# Side-chain replacements in a minibinder against a methionine–tRNA ligase domain

The target was the tRNA-binding domain of methionine–tRNA ligase from Haemophilus ducreyi.

Target sequence: DFAKLDLRVAKVIQCEAVPESNKLLKFQLDLGDHQRQVLSGIKAAYSKPEELNGRFVIMVANLAPRKMKFGLSEGMILSAGTGGADLFLLSGDCGIRPGMQVK

Starting binder sequence: SNNFFLLAQAGSLEFAHALVRAYEAGELLSFVPEKYRPLAERYARRLAKARGDEKRMDRILSEFLNEFFARD

Predicted starting complex, target first:
């Protein structure tokens, strides 16, 4: 049910590899009025994570936080593709800002 | 498939219940890519035994995700 998801624009403040994982990148995200850390399994598609700094992504903002051995994850970043290297982050048009609600 | 990866990354109990349903129906390969079938079967059995105990299911799900994301 789309109405139950809180989808938000977020700006990538910093993205880095998680050394203990072949799959995870760690994101610090700006949602306008606060920041969040999110872990995302897209390293195969984004092997130079610093190139994501400053980009805008779409995230699910109303998931319960999950503590993993790799750190705390406070949401889910949306992507399209079939997995592995065939995976592309979703973003928005010129003029979007951190924290904007996706409708 | 893409649905499995997205649902696993969300880490919700809805994913845990979907995994259990697929396992108990004998339809795990329709839900889970073959590469991850042995992992999915182990955790589906544990999650099924924890049905009704959401805190225990959540802990088992966290263990699954820790293992899933550690694999190459």
């Amino acid at each position: 049910d789309f109405a139950k998801l809180d989808l938000r624009v977020a700006k990538v403040i910093q993205c880095e590899a998680v050394p203990e994982s072949n799959k995870l990148l760690k994101f610090q995200l700006d949602l306008g009025d606060h920041q969040r850390q999110v872990l995302s399994g897209i390293k195969a598609a984004y092997s130079k994570p610093e190139e994501l700094n400053g980009r805008f992504v779409i995230m699910v903002a109303n998931l319960a936080p999950r503590k993993m051995k790799f750190g705390l994850s406070e949401g889910m970043i949306l992507s399209a593709g079939t997995g592995g290297a065939d995976l592309f982050l979703l973003s928005g048009d010129c003029g979007i800002r951190p924290g904007m609600q996706v409708k | 498939s893409n649905n499995f990866f997205l649902l696993a990354q969300a880490g919700s109990l809805e994913f845990a219940h979907a995994l259990v349903r697929a396992y108990e129906a004998g339809e795990l390969l329709s839900f889970v890519p073959e590469k991850y079938r042995p992992l999915a079967e182990r955790y589906a059995r544990r999650l099924a035994k924890a049905r009704g105990d959401e805190k225990r299911m959540d802990r088992i799900l966290s263990e699954f995700l820790n293992e899933f994301f550690a694999r190459d």

All structures and binding effects described here were predicted by computation, and none was measured experimentally.

## 1. Leu7Gln/Gln9His

For Leu7Gln/Gln9His, the prediction was essentially no difference in binding. In the loop after binder helix 1, Gln9 had hydrogen-bonded to target Ser40 and the Gly41 backbone. His9 instead bonded to the backbone of target Leu39 and Ser40 and lay against both residues and Met76, apparently an even exchange. Binder position 7 made no lasting contact with either side chain, and the starting design was retained.

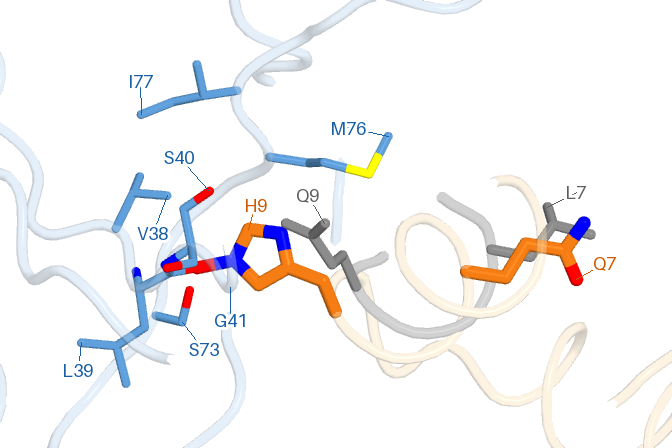
Gln9His and Leu7Gln, with old side chains in gray, new ones in orange and target residues, including Leu39, Ser40, Gly41 and Met76, in blue. Dashes in these pictures mark polar contacts in a single prediction; some don't hold up in repeat predictions, and the text doesn't count them.

## 2. Gln9Leu/Phe69Val

Gln9Leu/Phe69Val greatly weakened predicted affinity and was discarded. The variant could not be placed reliably on the target, so only the old contacts offered an explanation. Phe69, in binder helix 5, had rested against target Lys23, Leu24 and Phe70, a surface that valine was probably too small to cover. Leucine also could not reproduce the side-chain hydrogen bonds of binder Gln9.

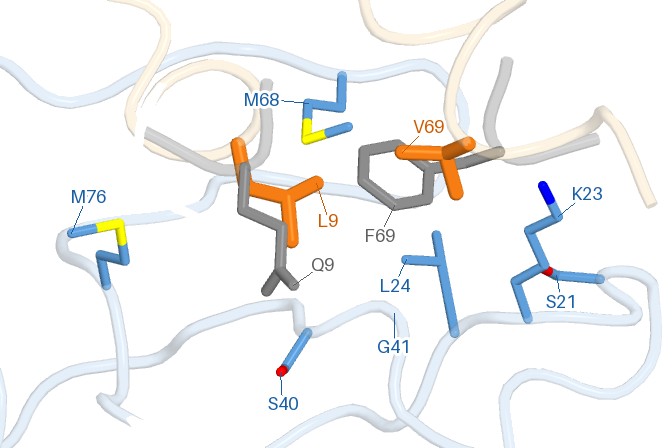
Phe69Val and Gln9Leu, shown with target Lys23, Leu24, Ser40 and Gly41.

## 3. Leu65Trp/Arg71Glu

In the Leu65Trp/Arg71Glu variant, modelled binding was diminished, and neither replacement was kept. No dependable bound arrangement emerged. Leu65 in binder helix 5 had leaned on target Arg66 and Met68, where tryptophan may have been too bulky. Binder Arg71 had only grazed target Asn22, although an effect of its charge reversal could not be excluded.

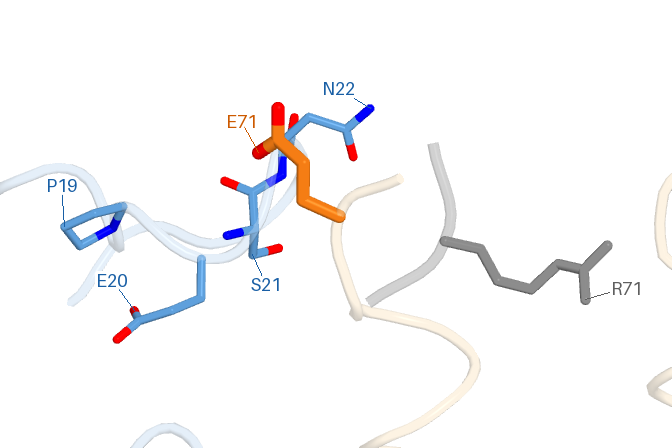
Arg71Glu with target Glu20, Ser21 and Asn22, the old binder superimposed on the new pose.

## 4. Asn2Ser/Gly11Arg

According to the model, Asn2Ser/Gly11Arg probably left recognition of the target intact. Arg11 in the binder loop kept the backbone hydrogen bond to target Arg66, added a bond to the Leu39 backbone and contacted Leu39 and Met68. Binder Ser2 met target Thr82. These gains may have been offset as binder Ala10 lost target Met76 and binder Leu65 lost target Arg66. The starting design remained the best so far.

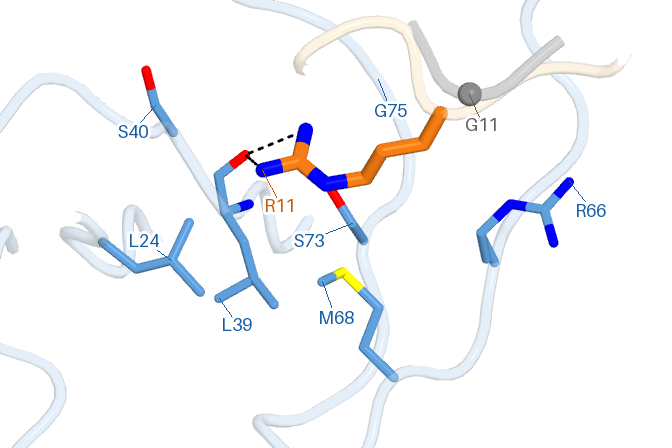
Gly11Arg, shown with target Leu39, Arg66 and Met68.

## 5. Leu7Gln/Ala8Gln

Leu7Gln/Ala8Gln was predicted to make the binder more potent at binding, and this variant became the best design so far. Neither helix 1 position had previously held a stable contact. Gln7 now hydrogen-bonded to the backbone of target Gly41 and Gly84 and fitted against Gly41, Gly83 and Leu87, while binder Gln8 bonded to target Ser79. Long amide side chains plausibly suited the accessible backbone of this glycine-rich surface.

The binder also shifted, bringing its Phe4 to target Ser79 and its Tyr36 to target Lys23, at the cost of its Gln9 hydrogen bonds and Ala10 packing. Leu7Gln had brought no gain in variant 1, which suggested that the benefit depended on Gln8 or on the combination.

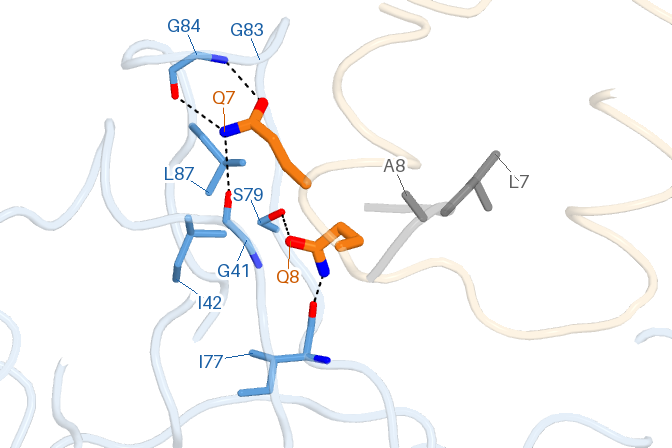
Leu7Gln and Ala8Gln with target Gly41, Ser79, Gly84 and Leu87, the old binder superimposed on the new pose.

## 6. Gln7Leu/Phe69Tyr

The Gln7Leu/Phe69Tyr variant looked about level with the best design so far in the predictions and was not adopted. Binder Tyr69 reproduced the contacts of phenylalanine, consistent with their shared ring. Leu7 lost those of glutamine, but the binder moved so that its Asn2, Phe5 and Leu6 met target Thr82, Gly83 and Ser79, respectively, perhaps compensating.

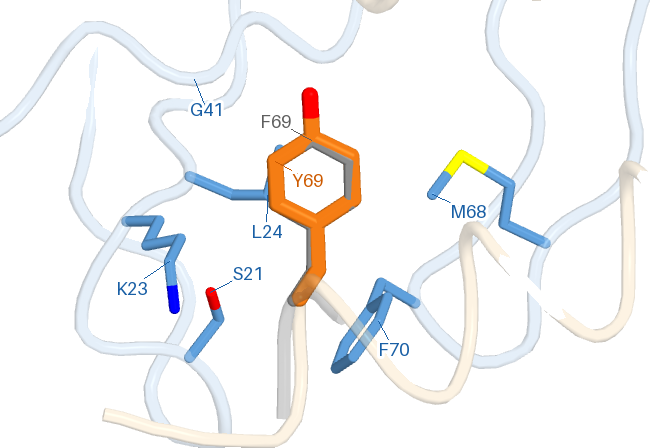
Phe69Tyr, shown with target Lys23, Leu24, Met68 and Phe70.

## 7. Gly11Tyr/Ser62Asp

For Gly11Tyr/Ser62Asp, the computed verdict was no appreciable difference, and the pair was not kept. In binder helix 5, Asp62 formed a salt bridge to target Arg66 in place of serine's hydrogen bond. Binder Asp58 had already paired with that arginine, so a second acid may have added little. Binder Tyr11 made only the backbone bond to target Arg66 that glycine had made.

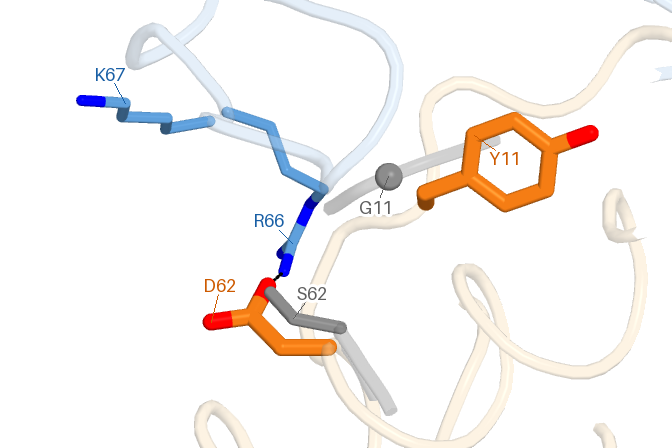
Ser62Asp and Gly11Tyr, shown with target Arg66 and Lys67.

## 8. Phe68Tyr/Arg71Met

Phe68Tyr/Arg71Met improved predicted affinity, and both replacements were carried forward. Tyr68 in binder helix 5 retained phenylalanine's packing and backbone hydrogen bond with target Lys23. In the binder's tail, where Arg71 had merely brushed target Asn22, Met71 and Asp72 both gained backbone bonds to target Lys23. Removing a positive charge may have let the tail settle beside that lysine, although neither replacement was tested alone.

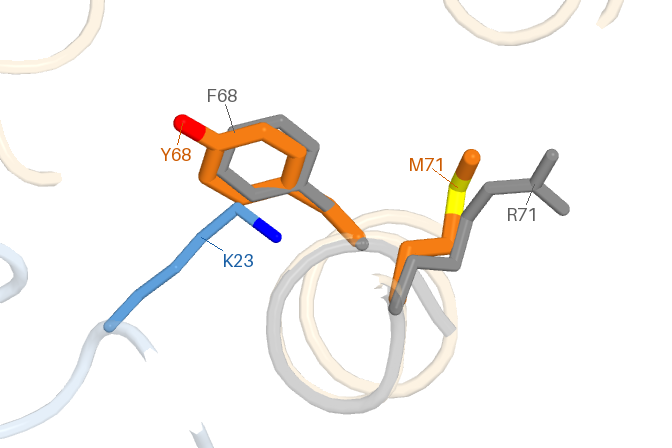
Arg71Met and Phe68Tyr, shown with target Lys23.

## 9. Leu6Asn/Ser62Glu

With Leu6Asn/Ser62Glu, computed binding was reduced, and the variant was set aside. Binder Glu62 lay against target Lys67 and lost serine's hydrogen bond to Arg66, possibly because it was too long to bond as aspartate had. Asn6 in helix 1 made only marginal contacts where leucine had made no stable ones. The binder also moved, separating its Tyr36 from target Lys23.

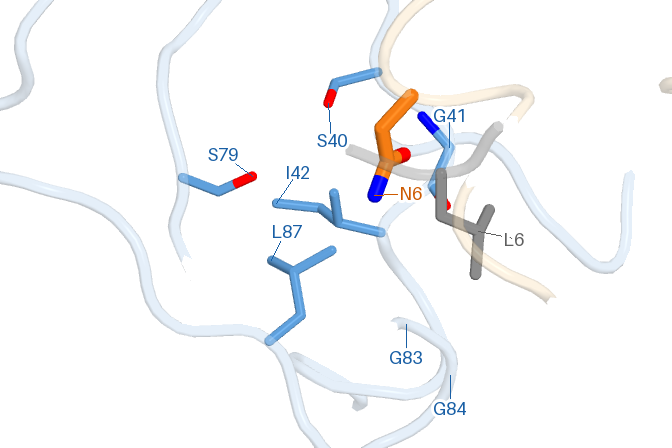
Leu6Asn, shown with target Ser40, Gly41, Ile42, Ser79 and Leu87.

## 10. Gln7Leu/Gln9Thr/Ala10Val

The model indicated that Gln7Leu/Gln9Thr/Ala10Val probably impaired recognition, so it was not retained. In the best design so far, binder Gln7 bonded to target Ser79 and contacted Leu87, whereas leucine did neither. The binder shifted, its Thr9 meeting target Met76 and its Gln8 reaching target Gly41, while its Val10 stayed peripheral. Losing Gln7 was a plausible cost, though the same loss had been tolerated in variant 6.

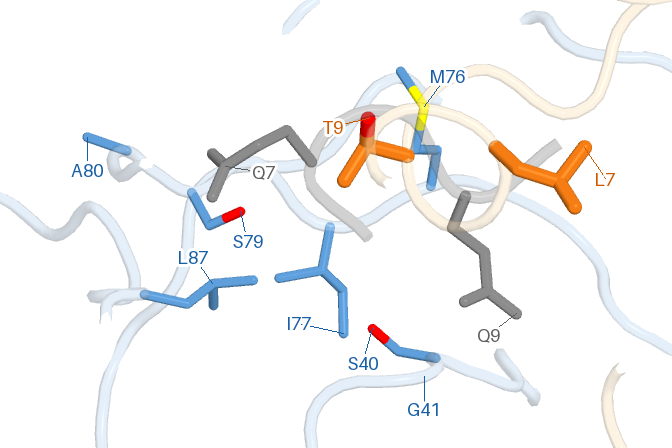
Gln9Thr and Gln7Leu, shown with target Met76, Ser79 and Leu87.

## 11. Glu14Ala/Leu65Ala

Glu14Ala/Leu65Ala was predicted to leave the binder about as potent as the best design so far, which stayed in place. Position 14 in binder helix 2 had no persistent contact before or after. Binder Ala65 still touched target Met68, suggesting that the full bulk of leucine was unnecessary, although new contacts from binder Asn2 could have masked a loss.

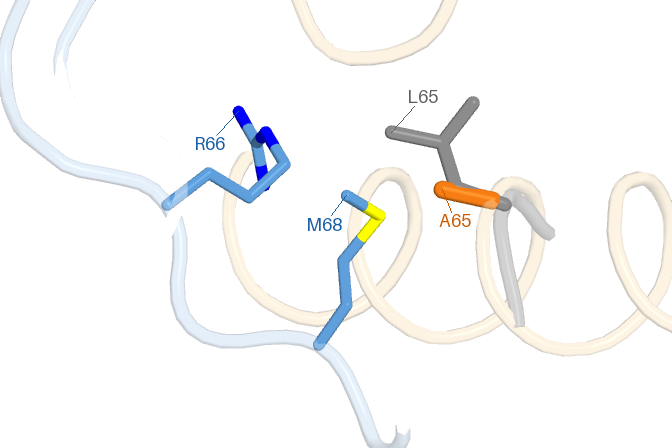
Leu65Ala, shown with target Arg66 and Met68.

## 12. Gln7Leu/Asn66Asp

The Gln7Leu/Asn66Asp variant looked like a step backward in predicted binding and was dropped. Asp66 in binder helix 5 kept asparagine's packing on target Lys69 and the bond to its backbone, and also touched Met68. The losses lay elsewhere: binder Leu7 gave up target Ser79 and Leu87, and as the binder shifted, its Tyr36 lost a hydrogen bond to target Lys23. This pointed toward position 7 without clearing the new charge at 66.

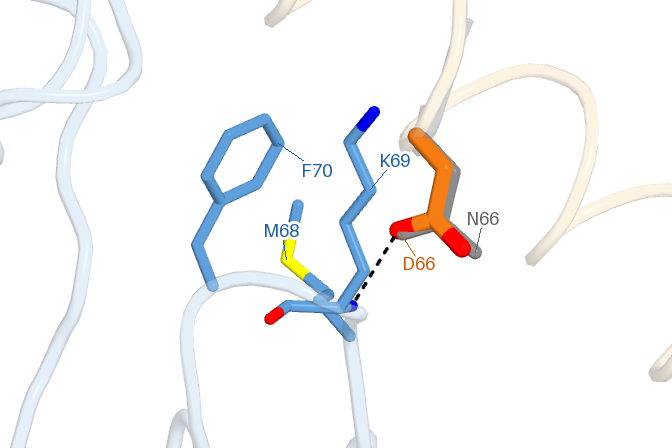
Asn66Asp, shown with target Met68, Lys69 and Phe70.

## 13. Gly11Thr/Leu29Lys/Ser62Thr

For Gly11Thr/Leu29Lys/Ser62Thr, the prediction was better binding, and all three replacements were carried forward. Binder Gly11 had only skimmed target Leu63, Ala64 and Arg66, whereas threonine sat against target Ser73 and hydrogen-bonded to the Gly75 backbone. Binder Thr62 preserved serine's bond to target Arg66, and position 29 in helix 3 remained without a stable contact. The compact, hydroxyl-bearing Thr11 was thus the likeliest contributor, but its effect was not isolated.

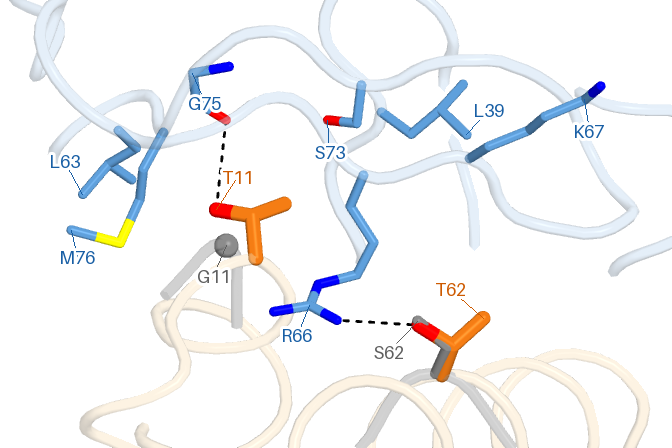
Gly11Thr and Ser62Thr, shown with target Arg66, Ser73 and Gly75.

## 14. Tyr36Lys/Phe69Trp/Met71Glu

Tyr36Lys/Phe69Trp/Met71Glu sharply weakened expected affinity and was rejected. No credible complex was obtained. All three original binder residues had contacted target Lys23, and a lysine at position 36 in helix 4 may have repelled it. Tryptophan may also have been too large for the site that binder Phe69 had occupied among target Leu24, Met68 and Phe70.

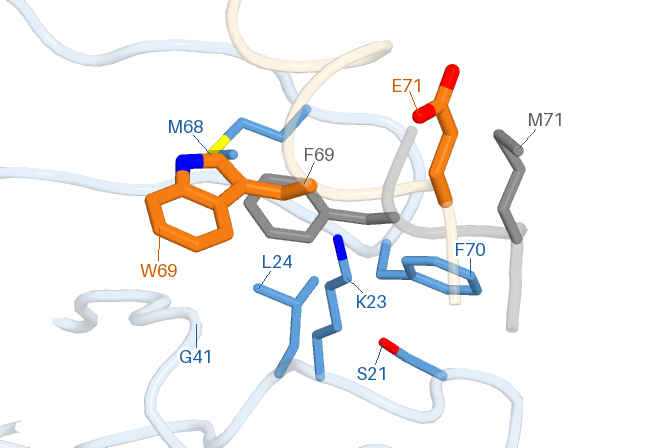
Phe69Trp and Met71Glu, shown with target Lys23, Leu24, Met68 and Phe70.

## 15. Thr11Gly/Tyr68Phe

In the Thr11Gly/Tyr68Phe variant, modelled binding was slightly diminished, so Thr11 and Tyr68 stayed. The binder shifted, and its Gly11 exchanged threonine's contacts with target Ser73 and Gly75 for a backbone bond to Arg66. Binder Phe68 engaged target Lys23 just as tyrosine had. The result was consistent with a modest contribution from Thr11.

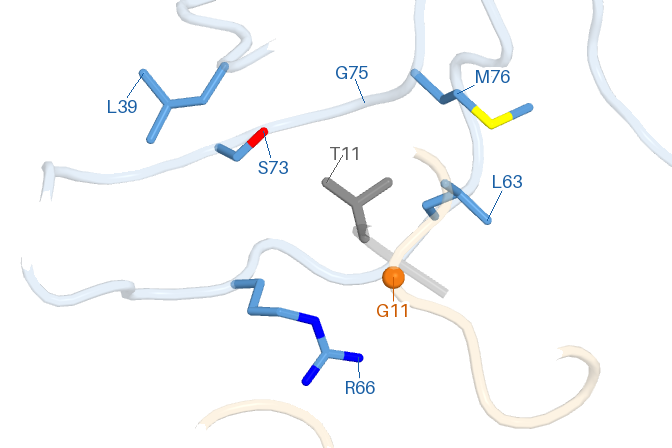
Thr11Gly, shown with target Arg66, Ser73 and Gly75.

## 16. Leu13Glu/Asn66Gln

According to the model, Leu13Glu/Asn66Gln probably left recognition unchanged, and it was not adopted. Position 13 in binder helix 2 remained at the fringe, with glutamate forming no salt bridge to nearby target Arg66. Binder Gln66 kept the bond to the target Lys69 backbone and added contact with Met68, so the longer amide appeared acceptable. Elsewhere in the binder, Phe4 gained packing and Phe69 lost some.

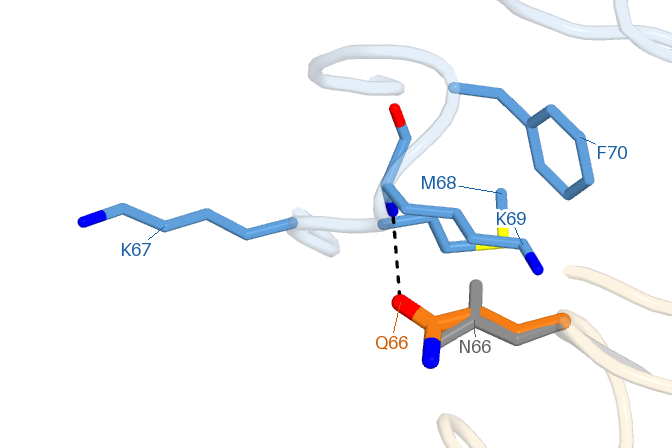
Asn66Gln, shown with target Met68 and Lys69.

## 17. Asp58Gln/Thr62Gln/Phe69Ile

Asp58Gln/Thr62Gln/Phe69Ile was predicted to make the binder far less potent at binding and was discarded. Its position on the target could not be established. The replacements affected two parts of binder helix 5: Gln58 lacked the charge for the salt bridge to target Arg66, and Gln62 removed a hydroxyl suited to bonding that arginine. Further along, branched Ile69 probably could not substitute for a flat ring.

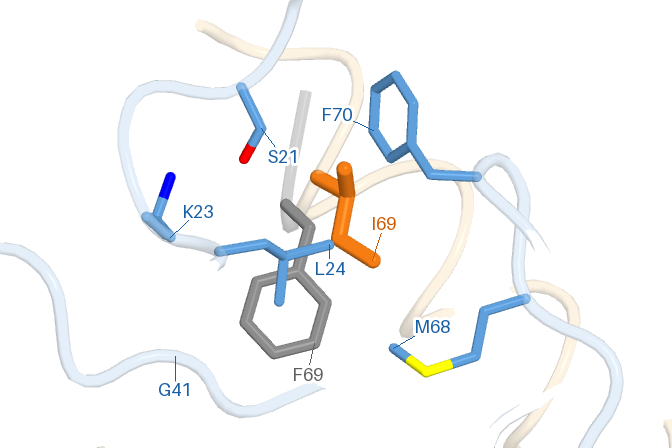
Phe69Ile, shown with target Lys23, Leu24, Met68 and Phe70.

## 18. Gln8His/Phe69His

The Gln8His/Phe69His variant looked like a setback in computed binding and was not kept. Binder His69 still contacted target Leu24, Met68 and Phe70 but lost Lys23 and Gly41, suggesting that a smaller, more polar ring filled the site less well. Binder His8 bonded to the backbone of target Ser79, the residue glutamine had engaged, and lay against Met76, Leu78 and Ser79. Those added contacts did not rescue the pair.

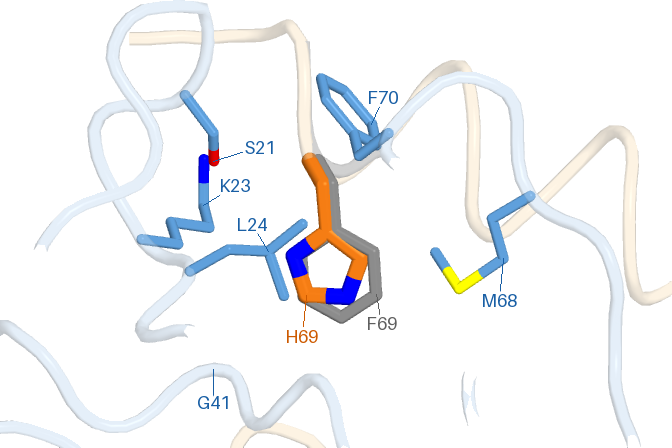
Phe69His, shown with target Lys23, Leu24, Gly41, Met68 and Phe70.

## Final design and target preferences

Variant 13 was the best design overall, carrying Leu7Gln/Ala8Gln/Gly11Thr/Leu29Lys/Ser62Thr/Phe68Tyr/Arg71Met. Its predicted binding was far better than that of the starting design, and its interface was modelled with moderate confidence.

Final binder sequence: SNNFFLQQQATSLEFAHALVRAYEAGELKSFVPEKYRPLAERYARRLAKARGDEKRMDRILTEFLNEYFAMD

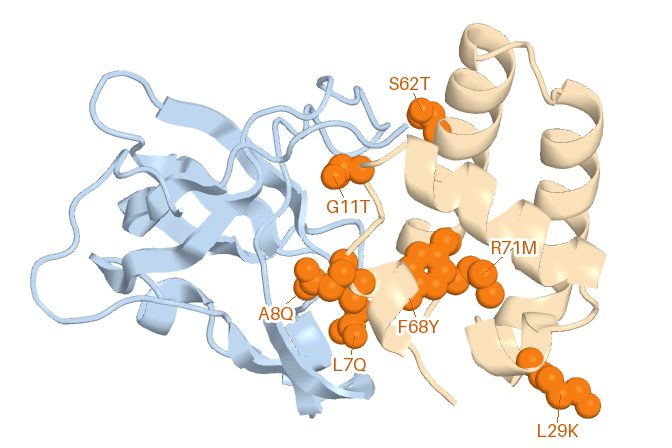
The final complex, with the target in pale blue, the binder in pale orange and side chains that differ from the start as orange spheres.

The predictions most consistently favored a six-membered aromatic ring at binder position 69, against target Lys23, Leu24, Gly41, Met68 and Phe70. Phenylalanine served and tyrosine was tolerated. Variants with valine, isoleucine or tryptophan fared far worse and the one with histidine worse, though each carried other replacements.

Around target Arg66, the favored binder residues were acidic Asp58, hydrophobic Leu61 and a short polar side chain at 62. Serine, threonine and aspartate were accommodated there, whereas glutamate and glutamine appeared only in poorer variants. An amide at binder position 66 suited the target Lys69 backbone, and leucine or alanine at binder position 65 appeared safer than tryptophan. Target Lys23 was held by binder Tyr36, Tyr68 and the tail backbone, with uncharged methionine at 71. Variants containing Lys36 or Glu71 had no reliable binding mode, although the cause was not isolated.

Near the binder's N-terminus, the predictions favored neutral hydrogen-bonding side chains: glutamines at 7 and 8 facing target Gly41, Ser79 and Gly84, and threonine at 11 facing target Ser73 and Gly75. They showed no advantage for bulky residues at binder position 11 and, on balance, disfavored leucine at position 7.